The target is a GyrI-like domain-containing protein from Alphaproteobacteria, or possibly one domain of it. Its binding site spans helices, strands and connecting loops, and the starting design is a minibinder of 63 residues with three helices.

Target sequence: MRRVGRPTFATGNDFVKYDIKVQEHAARPALVIKGKIKIEQAGDAIGGNIGAVGGYLEKAGVPPAGAPFTRTYQFADGVLDCESGFPLAQPVKSQGKFVATELPKATVATTVHVGDQASSEKAYEALHAWMAANGKQPAGAPWEVYVADDRMEIYFPIR

Starting binder: MKEFKFSKAFRKAIKKNLSEGNALGIALFWLLSKYDDPEEAYKEYKKLVKKFKKKKKKKKKKK

Folding the sequences together gives this model.
Amino acid sequence: MRRVGRPTFATGNDFVKYDIKVQEHAARPALVIKGKIKIEQAGDAIGGNIGAVGGYLEKAGVPPAGAPFTRTYQFADGVLDCESGFPLAQPVKSQGKFVATELPKATVATTVHVGDQASSEKAYEALHAWMAANGKQPAGAPWEVYVADDRMEIYFPIR
Amino acid sequence: MKEFKFSKAFRKAIKKNLSEGNALGIALFWLLSKYDDPEEAYKEYKKLVKKFKKKKKKKKKKK
């Protein structure tokens, strides 16, 4: 059962560089495009959606208040139920495919993934192991913030 | 405004990186939560990775 993830080194929480912290996240307005996306198309679709929201905000003269993100509500039967876009300083109104939403006020487990995006499974593996080890459970949809080309922050609501 | 700039270089980099399989990580979390035995989750995850890589090869070959 155990070989995987070599839990003896507690893959996510020691020398392997996933420092997991608990923080209180304040509610933040955001603008997104929502999607139910087959996982094999997810990268292209998410990238396209972030570009579209960014372009819309630029035309509207509304600067993003932070790096773009994807929030994932569910993965089932090979399909991601997710939304991607940008946080904002002030709420805006929805317009067509551009949906006004809010990143939640929540207690979150958070960590940073440095490296290519193809290896990000290790960050989520670490979060999963950390929650089990610390008696925590998911309490909402996590979101990923793409702060640089090789750096992603993950925010995972917990209880 | 200039505080956070969605630069051309950043847009290129993020699209490339997301195309290379960013969503696979969150899928692993859900699979690990679904199964009592982690080996079952990893078995299913490897199938997703193979399917994803096969799709990328077809896109490249089309070029």
């Amino acid at each position: 059962m155990r070989r995987v993830g070599r839990p003896t080194f507690a893959t996510g929480n020691d020398f392997v560089k996933y420092d997991i912290k608990v923080q209180e996240h304040a509610a933040r307005p955001a603008l997104v495009i929502k999607g139910k996306i087959k996982i094999e198309q997810a990268g292209d679709a998410i990238g396209g959606n972030i570009g579209a929201v960014g372009g819309y905000l630029e035309k509207a003269g509304v600067p993003p208040a932070g790096a773009p993100f994807t929030r994932t509500y569910q993965f089932a039967d090979g399909v991601l139920d997710c939304e991607s876009g940008f946080p904002l300083a002030q709420p805006v109104k929805s317009q067509g495919k551009f949906v006004a939403t809010e990143l939640p006020k929540a207690t979150v487990a958070t960590t940073v993934h440095v490296g290519d995006q193809a290896s990000s499974e290790k960050a989520y593996e670490a979060l999963h192991a950390w929650m089990a080890a610390n008696g925590k459970q998911p309490a909402g949809a996590p979101w990923e913030v793409y702060v640089a080309d090789d750096r992603m922050e993950i925010y995972f609501p917990i209880r | 405004m200039k505080e956070f700039k969605f630069s051309k270089a950043f847009r290129k980099a993020i699209k490339k990186n997301l195309s290379e399989g960013n969503a696979l990580g969150i899928a692993l979390f859900w699979l690990l939560s679904k199964y009592d035995d982690p080996e079952e989750a990893y078995k299913e995850y490897k199938k997703l990775v193979k399917k994803f890589k096969k799709k990328k090869k077809k896109k490249k070959k089309k070029k």

All structures and outcomes here are computed rather than measured, with effects on binding inferred from predicted complexes. Each round mutates the template, the best binder so far, and is compared with it.

## Round 1: F10->T

Following F10->T, the binder is predicted to hold the target less tightly, so the template stands. In the binder's first helix, F10 rests against target P68, V147 and A148. Threonine makes no lasting contact, probably because it is too short and polar to cover this nonpolar patch.

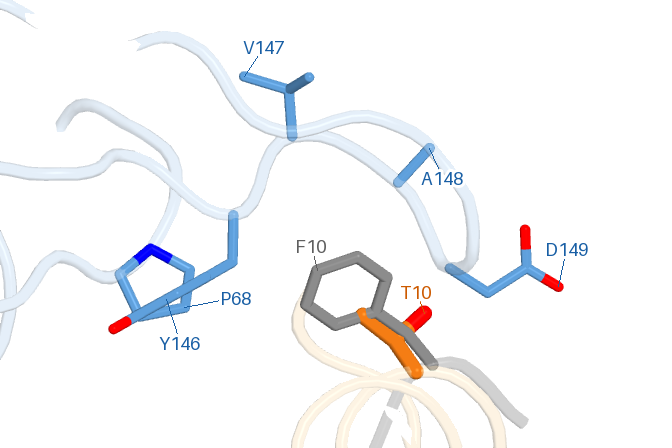
F10->T beside target P68, Y146 and V147, with the old side chain gray, the new one orange and target residues blue. Only one of the repeated predictions is pictured each time, with dashes for its possible hydrogen bonds; a bond that most other predictions lack is treated as absent in the text.

## Round 2: N22->A

One would expect the N22->A variant to bind more tightly, and it becomes the template. Early in the second helix, asparagine touches target Q117 and makes a backbone hydrogen bond to S120. Alanine instead meets target A42, while binder N17 and L18 pick up contacts with Q117. A small side chain may let the neighbors settle without burying a polar amide.

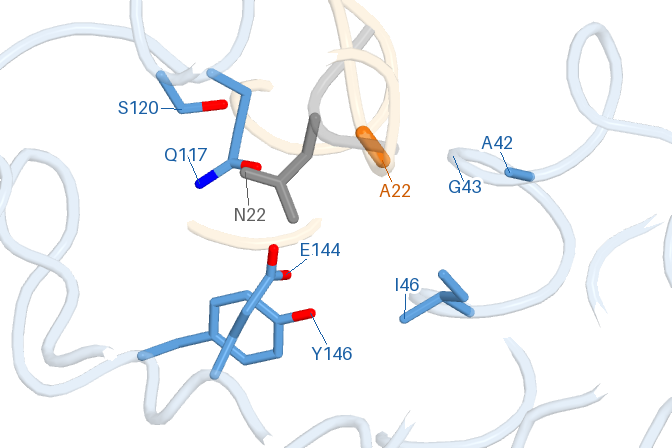
N22->A with target A42, Q117 and S120.

## Round 3: A23->F + W30->Y

Assuming the binder acquires A23->F + W30->Y, the complex is predicted to be more stable, and both are kept. In the second helix, A23 reaches only target L80, whereas phenylalanine also reaches A42, I46 and T70. Y30 retains tryptophan's packing on target Y73, Q74 and F75, and adds contact with T72 and hydrogen bonds to the T72 and Y73 backbone. Fuller hydrophobic packing and the new bonds could each help, but their effects cannot be separated.

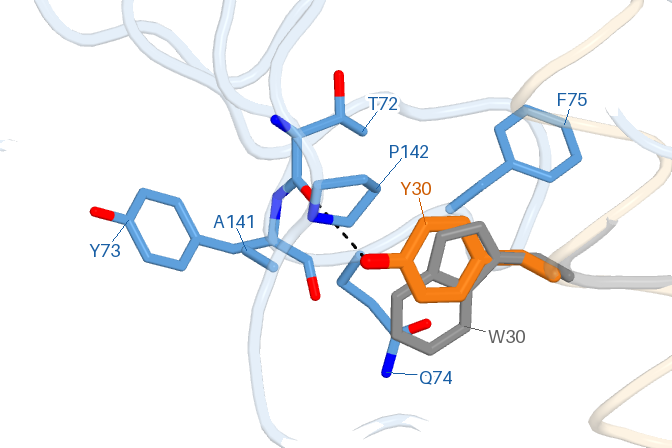
W30->Y with target T72, Y73, Q74 and F75.

## Round 4: A27->V

What A27->V does to predicted binding is improve it, and valine joins the template. Alanine, midway along the second helix, touches target F75; valine touches I39 as well. Its extra methyl groups plausibly fill space between these hydrophobic side chains.

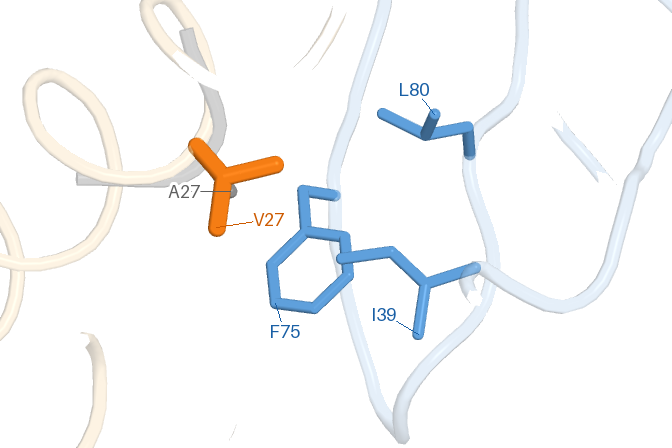
A27->V with target I39, F75 and L80.

## Round 5: R11->Q + I26->L

For R11->Q + I26->L, predicted affinity is lower, and neither is kept. Binder position 11 only grazes the target, at G54 before and G51 after. Leucine retains isoleucine's contacts with target T72, Y124 and P142, but binder F23 loses target I46, and binder Y30 loses its hydrogen bond to the target Y73 backbone. Altered branching may disturb these neighbors, although the lost charge at 11 could also matter.

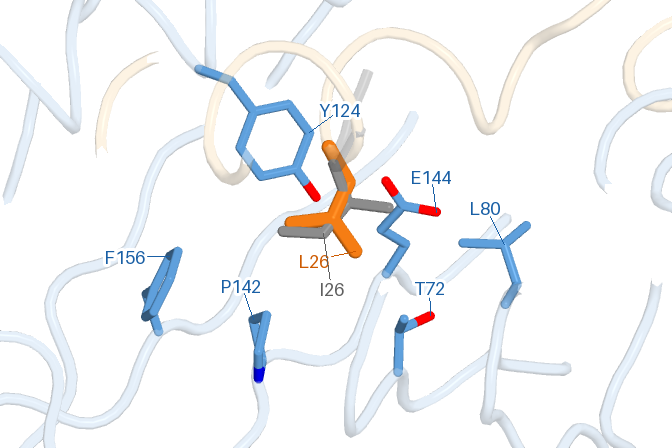
I26->L with target T72, Y124 and P142.

## Round 6: L18->M + L48->V

With L18->M + L48->V under evaluation, the result is a tighter binder in the prediction, and both are carried forward. In the first helix, M18 keeps leucine's contacts with target G43, I46 and Y146 and adds G47, while binder I14 gains target I50 and P68. In the third helix, V48 touches target I39 and F75 as leucine does. Flexible methionine may fit the glycine-rich target helix well, but neither mutation is tested alone.

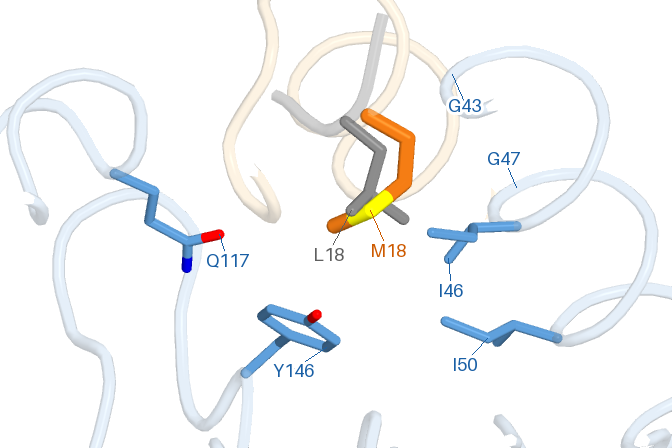
L18->M with target G43, I46, G47 and Y146.

## Round 7: I26->A

Following I26->A, the binder is expected to bind about as tightly as the template, which is retained. Alanine still touches target T72 and Y124 but gives up P142, which binder Y30 now contacts. That substitution by a neighbor may explain why the smaller side chain is tolerated.

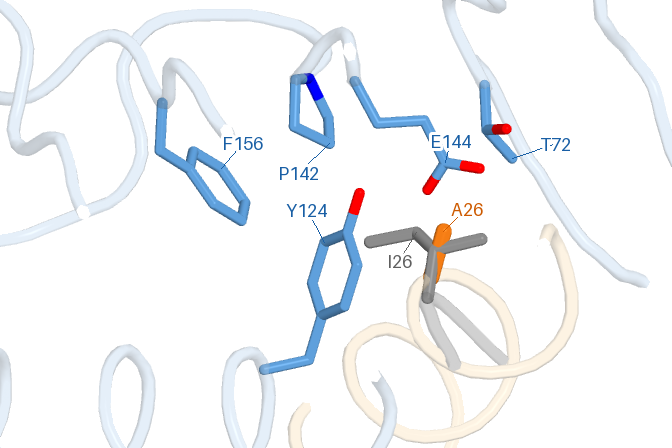
I26->A with target T72, Y124 and P142.

## Round 8: F10->K + E20->R

One would expect F10->K + E20->R to bind about as tightly as the template, and the pair is set aside. Lysine forfeits the ring's packing on target P68 and V147. Arginine, also in the first helix, replaces a like-charge encounter with target D116 by a salt bridge. Given the cost of F10->T, a loss and a gain may be cancelling, though this is untested.

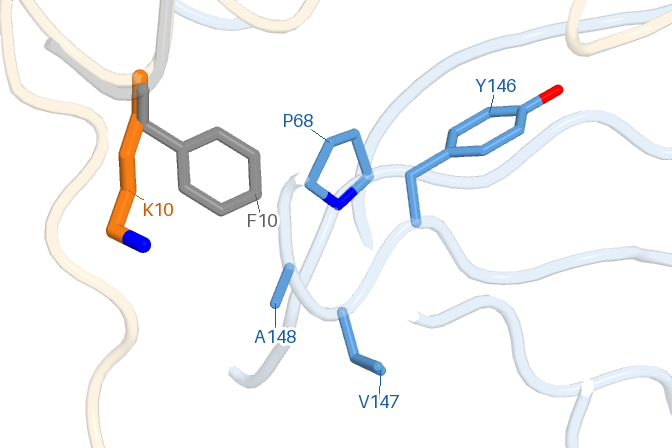
F10->K with target P68 and V147.

## Round 9: K2->A

Assuming the binder acquires K2->A, the modelled complex is about as stable as before, so K2 stays. In the binder's N-terminal loop, either residue merely brushes target P64 and A65, leaving little to lose.

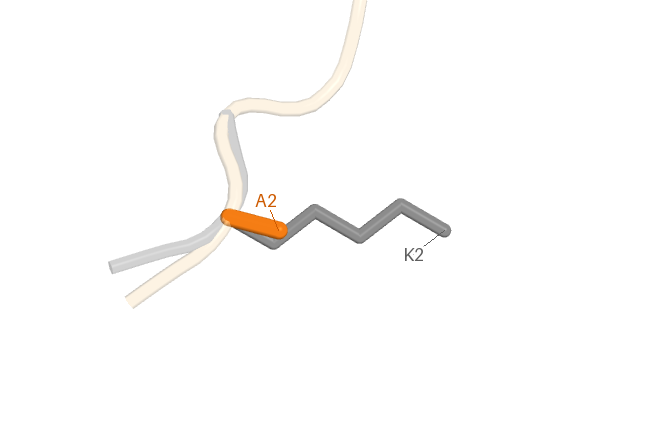
K2->A, with no target residue near enough to be drawn.

## Round 10: K59->R

What K59->R does to predicted binding is essentially nothing, and the template is unchanged. Both residues form a salt bridge from the third helix to target D44, suggesting that either positive side chain serves.

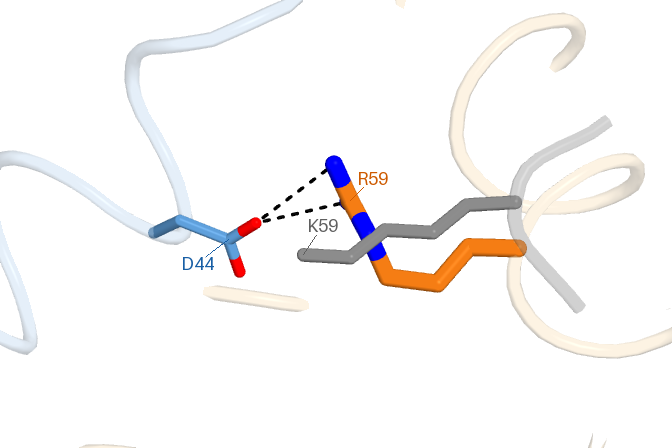
K59->R with target D44.

## Round 11: Y42->R

For Y42->R, predicted affinity is similar, and tyrosine stays. In the third helix, Y42 lies against target E125 and hydrogen-bonds to it, whereas arginine forms a salt bridge. One way of engaging the carboxylate seems as good as the other.

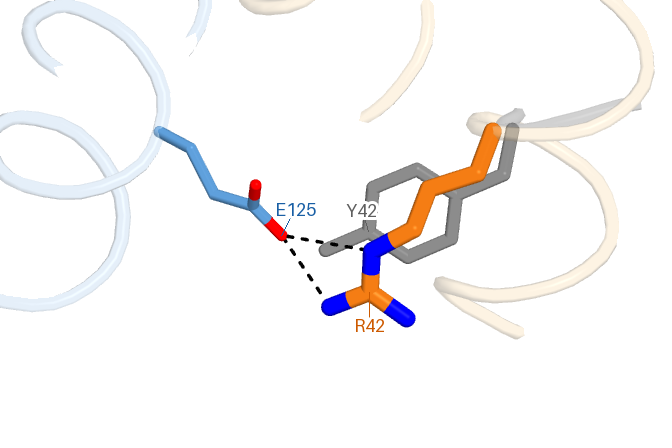
Y42->R with target E125.

## Round 12: D36->G

Evaluating D36->G gives a binder predicted to be about as tight as the template, which stands. This position in the loop after the second helix makes no persistent target contact with either residue.

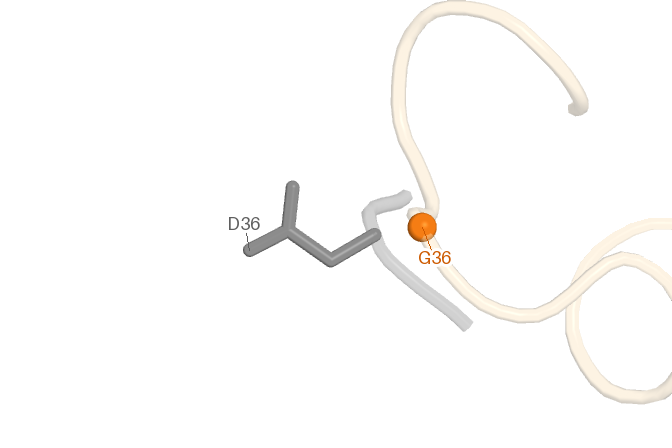
D36->G, with no target residue close enough to show.

## Round 13: I26->A + L28->Y

Following I26->A + L28->Y, the binder is predicted to bind far less tightly, and the pair is dropped. In the template, I26 meets target T72, Y124 and P142, and L28 meets E121. The variant cannot be placed reliably on the target, so its contacts are unknown. Because I26->A alone is tolerated, suspicion falls on tyrosine, by itself or in combination; its ring may be too bulky here.

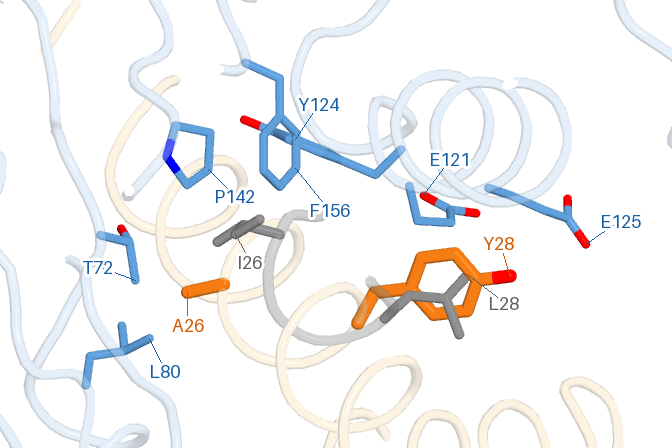
I26->A + L28->Y laid onto the earlier design's pose, with target T72, E121, Y124 and E125.

## Round 14: P38->K

One would expect the P38->K variant to bind about as tightly as the template, so proline remains. Neither residue, at the start of the third helix, keeps contact with the target, which probably leaves the new charge without a partner.

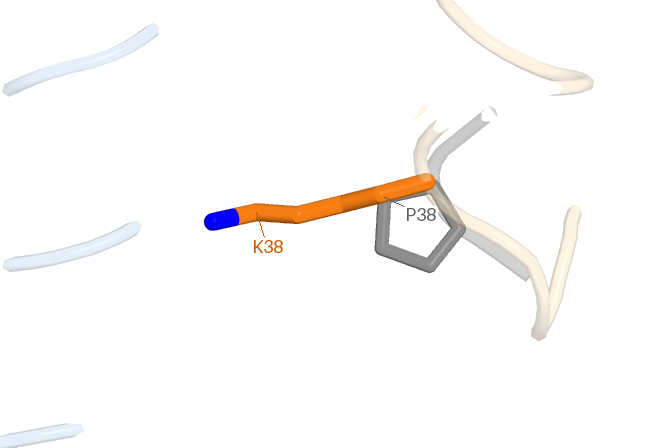
P38->K, with no target residue within drawing range.

## Round 15: I14->V

Assuming the binder acquires I14->V, the complex is computed to be about as stable, and isoleucine is retained. I14 in the first helix touches target I50, P68 and Y146, while the shorter valine reaches only I50. The contacts do not explain why this loss is tolerated.

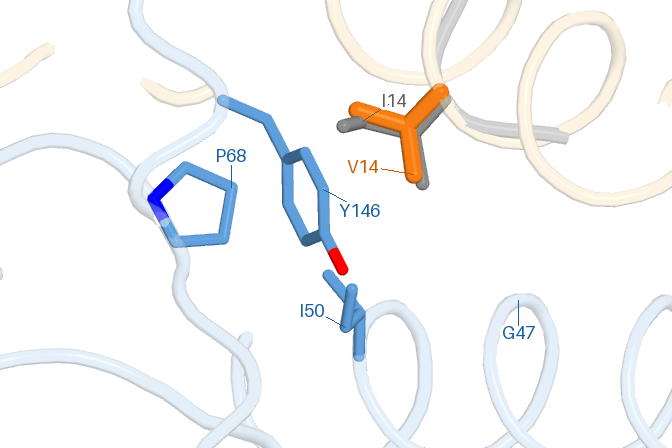
I14->V with target I50, P68 and Y146.

## Round 16: R11->K

R11->K does essentially nothing to predicted binding, and arginine stays. In the current template, R11 forms a salt bridge from the first helix to target E58. Lysine preserves the charge and the bridge, which likely accounts for the tie.

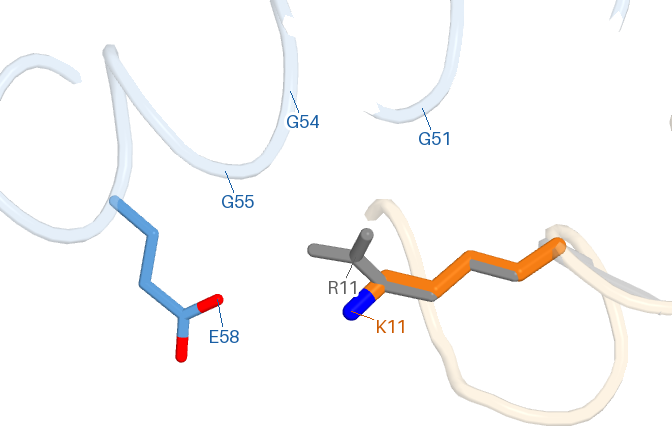
R11->K with target E58.

## Round 17: L32->K

For L32->K, predicted affinity is lower, and the mutation is discarded. Late in the second helix, leucine lies against target H128. Lysine trades this for a salt bridge with E125, while binder F29 loses target M131. The charge pair apparently fails to repay the lost packing.

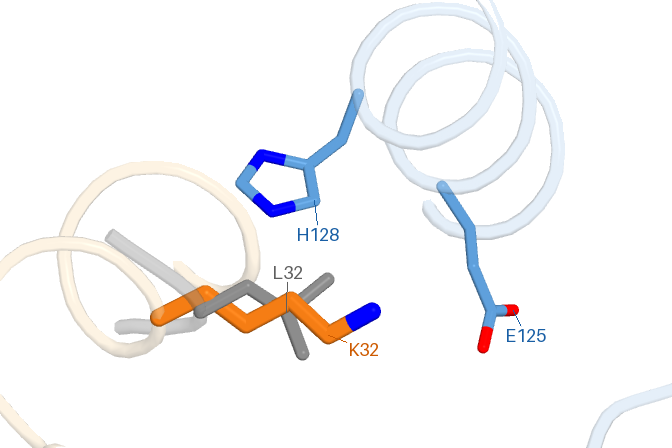
L32->K with target E125 and H128.

## What the target asks of a binder

The best design is the template from round 6, carrying L18->M + N22->A + A23->F + A27->V + W30->Y + L48->V. Its interface is modelled with confidence, and it is predicted to bind far better than the starting design.

Final binder: MKEFKFSKAFRKAIKKNMSEGAFLGIVLFYLLSKYDDPEEAYKEYKKVVKKFKKKKKKKKKKK

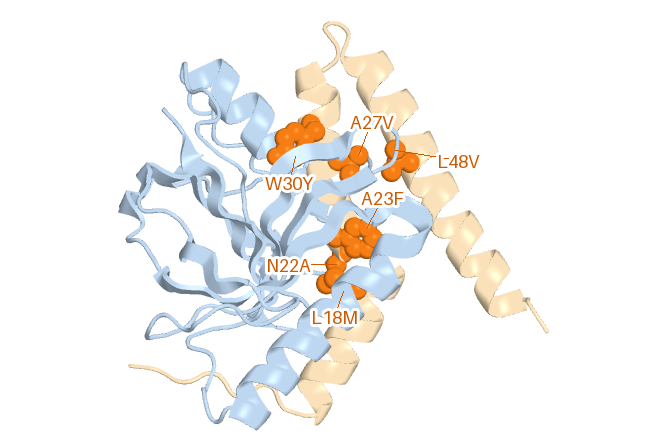
The whole final complex, with the target pale blue, the binder pale orange and side chains that differ from the start as orange spheres.

The predictions favor a largely hydrophobic interface centered on the binder's second helix. There they prefer small alanine at 22, valine at 27 against target F75, and leucine at 32 against H128. Binder F23 near target I46 and L80, and Y30 bonded to the target's strand backbone, are supported as a pair, as are M18 and V48. In the first helix, an aromatic ring at 10 suits target P68 and V147. Binder F4, F6 and F29 also pack extensively, though none is mutated.

Around this core, the predictions accept arginine or lysine at binder 11 and 59, opposite target E58 and D44, and tyrosine or arginine at 42, opposite E125. Smaller side chains are tolerated at binder 14 and 26, while the changes at 2, 36 and 38 offer nothing. The predictions disfavor threonine at 10, the R11->Q + I26->L pair, giving up packing for a salt bridge at 32 and, most strongly, tyrosine at 28 alongside alanine at 26.